# A nanobody against acylphosphatase, one mutation at a time

Target, acylphosphatase: MSDRTRAHVYVTGRVQGVFFRATTRDTAREEGADGWVKNLDDGRVEAVFEGPSAVVEAMVEFCHEGSPQARVEDVEVTEEDPEGIEGFEIRR

Starting nanobody (VHH): QVQLVESGGALVQPGGSLRLSCAASGFDVSEHYMRWYRQAPGKEREWVAGMIGRRSLTSYEDSVKGRFTISRDDARNTVYLQMNSLKPEDTAVYYCNVYYEGNYWGQGTQVTVSS

Folding the sequences together gives this model.
Amino acid sequence: MSDRTRAHVYVTGRVQGVFFRATTRDTAREEGADGWVKNLDDGRVEAVFEGPSAVVEAMVEFCHEGSPQARVEDVEVTEEDPEGIEGFEIRR
Amino acid sequence: QVQLVESGGALVQPGGSLRLSCAASGFDVSEHYMRWYRQAPGKEREWVAGMIGRRSLTSYEDSVKGRFTISRDDARNTVYLQMNSLKPEDTAVYYCNVYYEGNYWGQGTQVTVSS
Repeated sequence: MSDRTRAHVYVTGRVQGVFFRATTRDTAREEGADGWVKNLDDGRVEAVFEGPSAVVEAMVEFCHEGSPQARVEDVEVTEEDPEGIEGFEIRR
Repeated sequence: QVQLVESGGALVQPGGSLRLSCAASGFDVSEHYMRWYRQAPGKEREWVAGMIGRRSLTSYEDSVKGRFTISRDDARNTVYLQMNSLKPEDTAVYYCNVYYEGNYWGQGTQVTVSS
């Protein structure tokens, strides 16, 4: 069985305009996570992380901290079946 | 109806261990992001650990990593927090939390680490 998993994450708080998406992308690329991150119109950040369980766990941990200027108030996580995304990008 | 009941909090000496339990009803713990939070006197509630999904993905706050372990027993619909190498700064009320059409919190269980 592949150790590939997927987490779908919503982050609430002071998380837009604080380099959250750029920090997420840089962290994901360093950790080897595939997926994407985007700002939502309601002020939240949405992200998907795919990869080995340890990589996805590290990215969920990152979301609770966020970028240096972020103030994370809540992190919602749903496990999903992997879709085979390659690379990590900021989405609009 | 969603309910979370924490137990297992106690007074322990530094370096000691405790296991907290969160008995859940009204939903399956294996299908939701289960979390432990803690709140020390005069501080905001802070995230400690989380667990989600059939692969039991786990995440931890830096100060507890390597000392605390989140786990779960699906048959008992219960989530645990094993706390080892306890320090005075771990003193707090510990809460179990889930989002299920809104945030639900238990009543909390007091952990006190004091020499």

The site spans a target helix, from S53 to H64, and a neighboring strand, from D74 to E79, with the N-terminus close by. It is rich in acidic side chains but also offers the nonpolar V75 and V77. The nanobody meets it with all three CDR loops and part of its framework. Residues are numbered sequentially along each chain, not by an antibody scheme.

All structures and outcomes here come from a prediction model, and real binding may differ. Each round mutates the parent, meaning the best design up to that point, and is judged against it. A mutation is carried forward only if it improves on the parent.

## The strand and the CDR2 loop

Round 1 makes R35L in CDR1, where the arginine forms a salt bridge with target D74 and a hydrogen bond to the backbone of V75. The calculation strongly disfavors it, and the binder can no longer be placed reliably. Leucine offers neither a charge nor a side-chain donor, which probably leaves this acidic stretch without a partner.

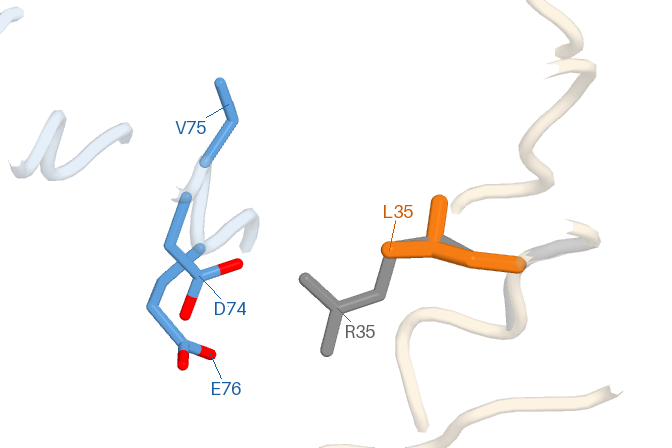
R35L laid onto the parent's pose near target D74, V75 and E76, with the old side chain gray, the new one orange and target residues blue. In every panel, a dashed line is a polar contact in that particular model; only those that persist from model to model count as bonds in the text.

Round 2 tests L57R in CDR2. The leucine rests against target T5, S53 and E57. The mutation is predicted to be highly deleterious and yields no credible complex. Despite the nearby glutamate, this spot may suit a compact nonpolar group better than a long, charged one.

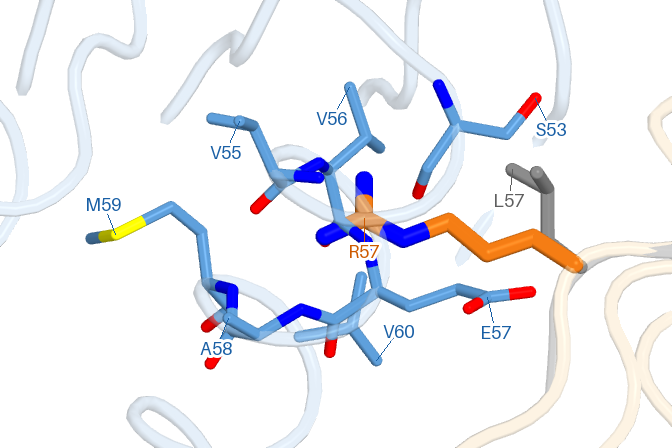
L57R laid onto the parent's pose beside target S53, V56, E57 and V60.

In round 3, S59E replaces a CDR2 serine that hydrogen-bonds to the backbone of target E57 and touches E61. This is predicted to be very harmful, leaving the pose uncertain. A larger, negative side chain would likely be crowded and repelled between these glutamates.

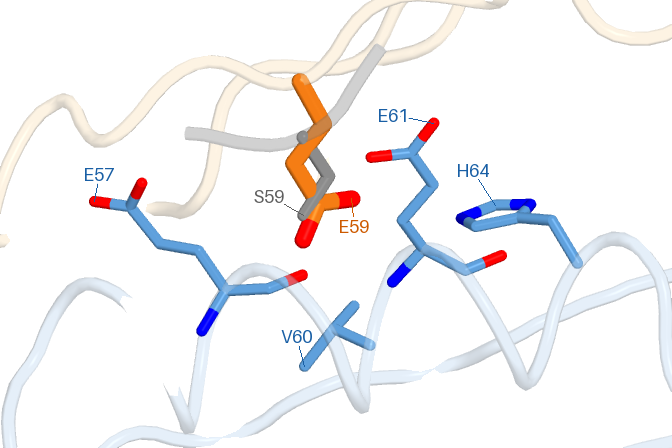
S59E with target E57, V60, E61 and H64.

Round 4 introduces G53A, at a CDR2 glycine that only grazes target E79. The calculation strongly disfavors the change and finds no dependable pose. So faint a contact does not explain this. The loop may need backbone angles that only glycine adopts easily, or may lack room for a methyl group.

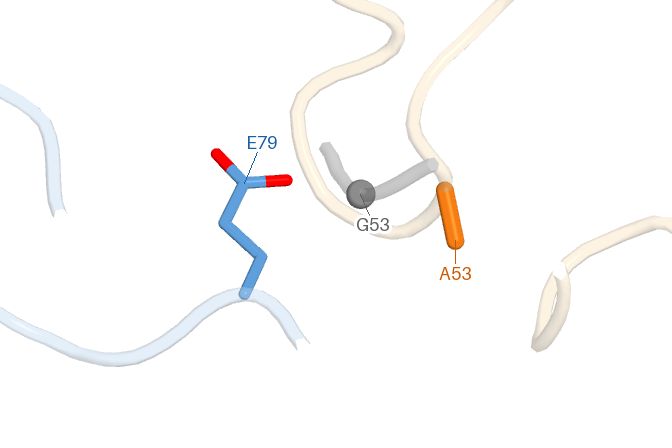
G53A near target E79.

Round 5 brings R55L to CDR2, whose arginine hydrogen-bonds to the backbone of target S2 and R4. The predicted effect is severely deleterious, with no trustworthy placement. Leucine's side chain cannot make these bonds, so a polar link to the N-terminus is presumably lost.

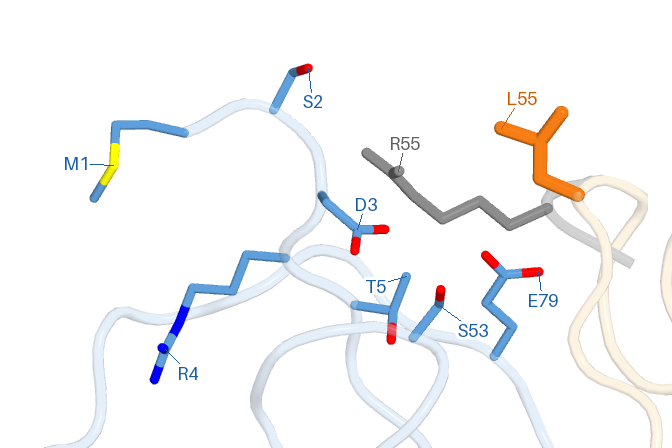
R55L with target S2, D3, R4, T5 and E79.

## The helix and the adjoining strand

Round 6 makes T58Y in CDR2, where the threonine bonds through its backbone to target E57. The mutation is predicted to be neutral and is not kept. Tyrosine retains that hydrogen bond, although binder S59 loses its own to the E57 backbone. A main-chain contact plausibly depends little on the side chain attached.

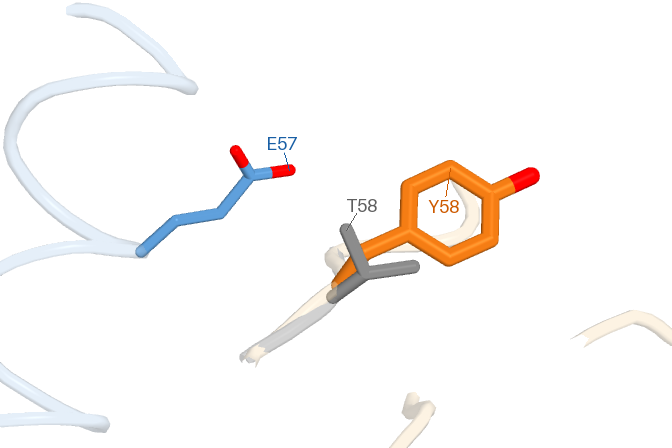
T58Y beside target E57.

Round 7 tries L57P on the leucine lying against target T5, S53 and E57. It is predicted to be very harmful, and the complex becomes unreliable. Proline is nonpolar, but it reaches less far and constrains the backbone, possibly distorting the segment that follows the helix.

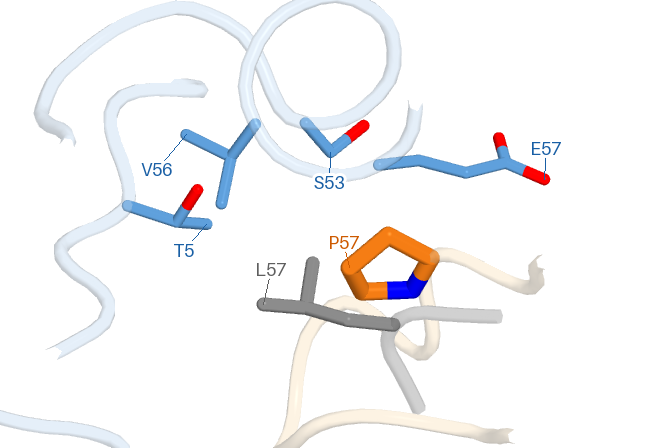
L57P with target T5, S53, V56 and E57.

Round 8, G53H, returns to the glycine at the fringe of target E79. The calculation strongly disfavors it, giving no convincing pose. Histidine could in principle bond to the glutamate, but the result suggests, as with alanine, that the loop cannot accommodate a side chain here.

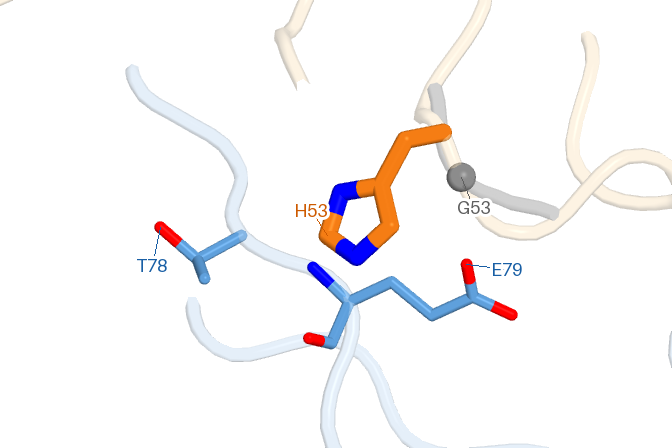
G53H laid onto the parent's pose near target T78 and E79.

In round 9 the mutation is Y33F in CDR1. The tyrosine hydrogen-bonds to target H64 and lies against H64, V75 and V77, spanning helix and strand. The change is predicted to be highly deleterious, with the binding mode unresolved. Since only the hydroxyl is removed, its bond to H64 appears important.

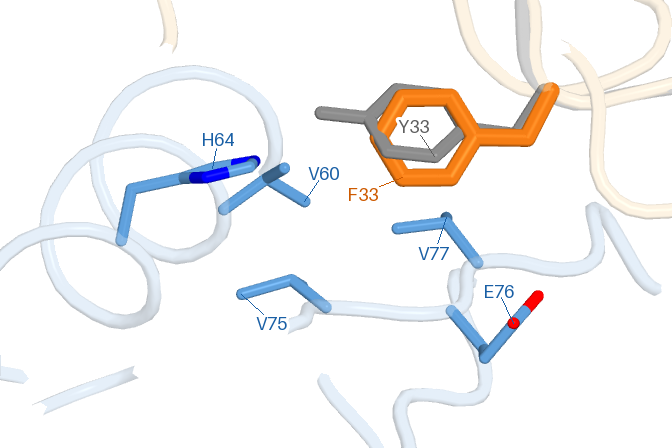
Y33F laid onto the parent's pose among target H64, V75, E76 and V77.

## The acidic strand and its surroundings

Round 10 applies R35E to the arginine paired with target D74 and the V75 backbone. This is predicted to be very harmful, and no reliable complex emerges. Glutamate would face D74 and E76 with a like charge. Together with R35L, this points to a need for a positive hydrogen-bond donor.

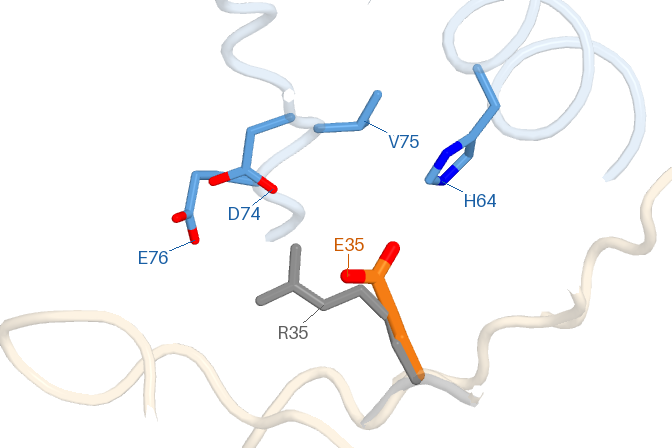
R35E laid onto the parent's pose near target D74, V75 and E76.

Round 11 makes N103H in CDR3, where the asparagine only brushes target D74 and E76. The calculation favors it, and this design becomes the parent. The histidine forms a hydrogen bond to D74, and binder Y33 gains contact with E76. The imidazole probably reaches the carboxylate better than the shorter amide does.

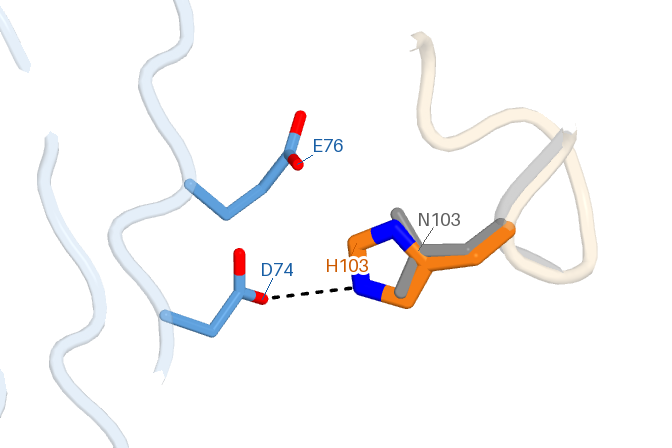
N103H with target D74 and E76.

Round 12 tests Y33M, replacing the tyrosine that bonds to target H64 and now touches V75, E76 and V77. The mutation is strongly disfavored by the calculation, which cannot settle on a pose. Methionine is hydrophobic, but likely misses both the hydroxyl's bond and the ring's flat surface.

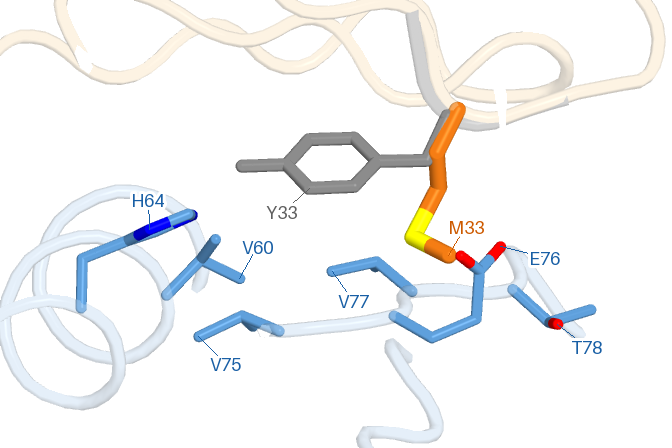
Y33M laid onto the parent's pose among target H64, V75, E76 and V77.

Round 13 introduces G53V at the glycine that skims target E79. The prediction is severely deleterious, with no dependable placement. Small, aromatic and branched replacements now fare alike, which supports a structural role for the glycine.

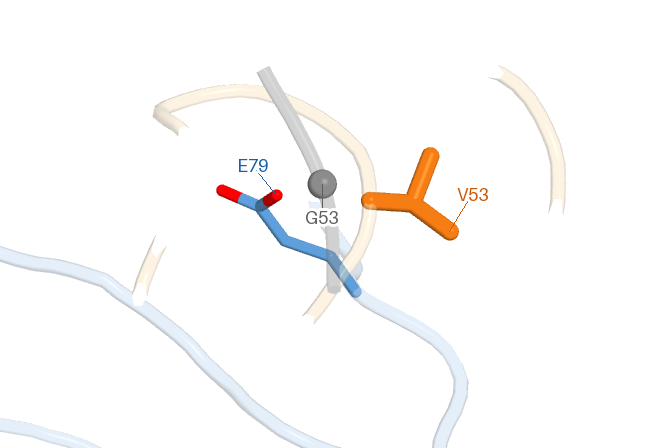
G53V near target E79.

## The helix, N-terminus and strand together

Round 14 makes L57E, again at the leucine contacting target T5, S53 and E57. It is predicted to be very harmful and leaves the pose in doubt. Repulsion from the target's E57 may contribute, but arginine fares badly too, so loss of the nonpolar contact is the likelier common cause.

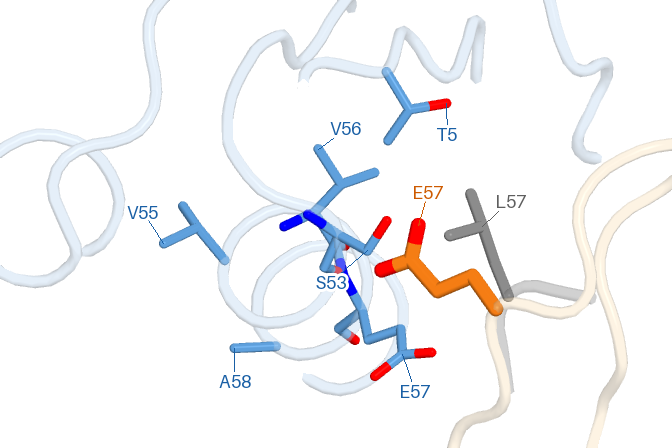
L57E laid onto the parent's pose beside target T5, S53, V56 and E57.

Round 15 tries R55S. In this parent, the arginine hydrogen-bonds to the backbone of target S2. The mutation is disfavored by the calculation, though a pose survives. Serine bonds to target E79 through both backbone and side chain. Binder R54 gains contact with E79 and a salt bridge to D81, and binder L57 touches target V56. These gains apparently do not replace arginine's reach and charge, although they may explain why serine costs less than leucine.

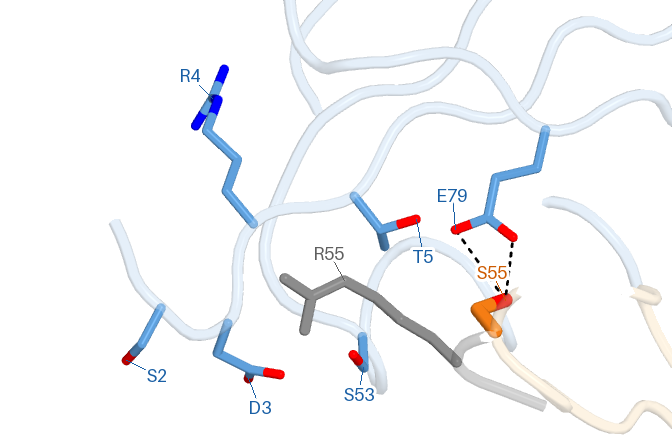
R55S with target S2, D3, R4, T5 and E79.

Round 16 applies Y33V to the tyrosine that bonds to target H64 and covers V75, E76 and V77. It is predicted to be highly deleterious. The binder adopts a different pose, with the valine touching target E65 and bonding to it through the backbone. Short and lacking a hydroxyl, valine presumably cannot hold helix and strand as tyrosine does.

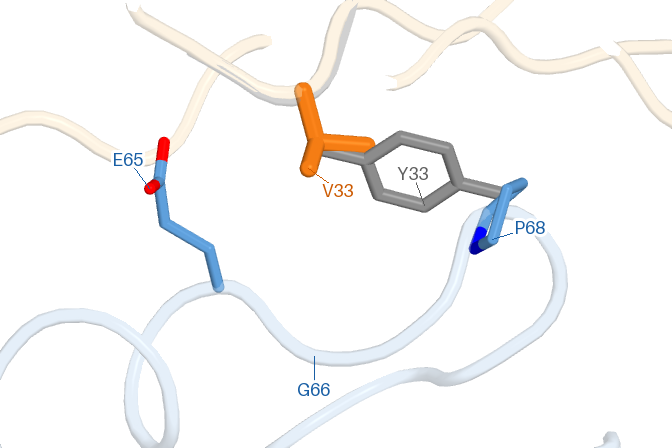
Y33V, with the old binder laid onto the new pose, near target E65, G66 and P68.

In round 17, I52V shortens a CDR2 isoleucine that lies against target V77 and T78. This is predicted to be beneficial, and the design becomes the parent. Valine keeps the V77 contact and gives up T78. The contacts alone do not explain the gain; a smaller branched group may let the loop sit more comfortably.

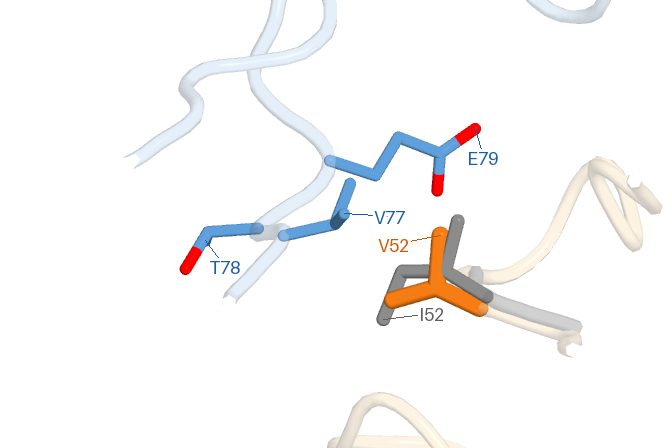
I52V with target V77, T78 and E79.

Round 18 makes L57I at the leucine resting on target T5, S53 and E57. The mutation is predicted to be harmless but no improvement, so it is not kept. Isoleucine contacts target E79 instead, and binder T58 gains a hydrogen bond to target E57. Similar size and hydrophobicity probably allow what arginine, glutamate and proline do not.

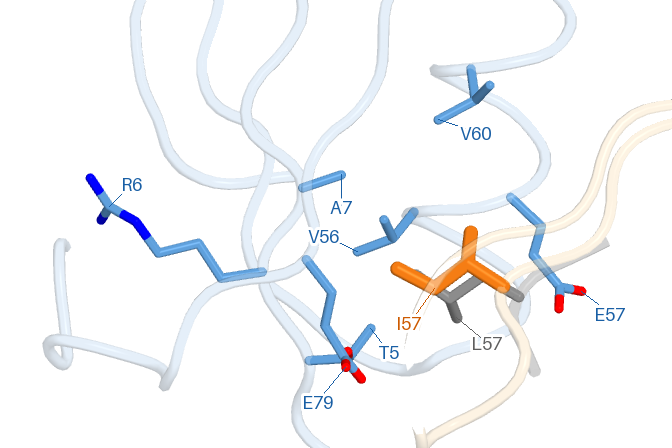
L57I with target T5, V56, E57, V60 and E79.

## The interface as a whole

The best design carries N103H and I52V. The calculation strongly favors it over the start and models its interface with confidence.

Final nanobody: QVQLVESGGALVQPGGSLRLSCAASGFDVSEHYMRWYRQAPGKEREWVAGMVGRRSLTSYEDSVKGRFTISRDDARNTVYLQMNSLKPEDTAVYYCNVYYEGHYWGQGTQVTVSS

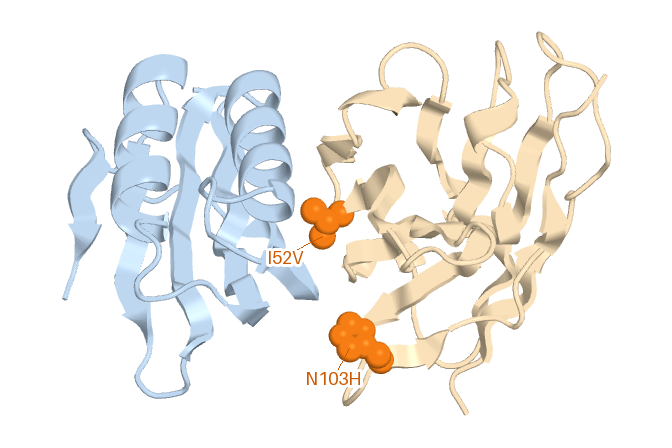
The final complex, with the target pale blue, the binder pale orange and the side chains changed from the start as orange spheres.

Along the target's acidic strand, the predictions favor positive charge and hydrogen-bond donors. Binder R35 pairs with D74 and E76 and bonds to the V75 backbone, while H103 adds a bond to D74. Between strand and helix, they favor tyrosine at binder position 33, with its hydroxyl on target H64 and its ring against V75 and V77.

In CDR2, the predictions favor valine over isoleucine at 52, glycine at 53, arginine at 55 toward the target's N-terminus, and leucine or isoleucine at 57. Serine at 59 suits the helix better than glutamate, whereas position 58, which bonds through its backbone, tolerates tyrosine. Further modelled salt bridges join binder E44, R54 and K65 to target R71, D81 and E61, respectively, but no mutation tests them.

The calculation argues against acidic side chains facing the target's carboxylates, leucine in place of R35 or R55, loss of the Y33 hydroxyl, a side chain at 53, and charge or proline at 57.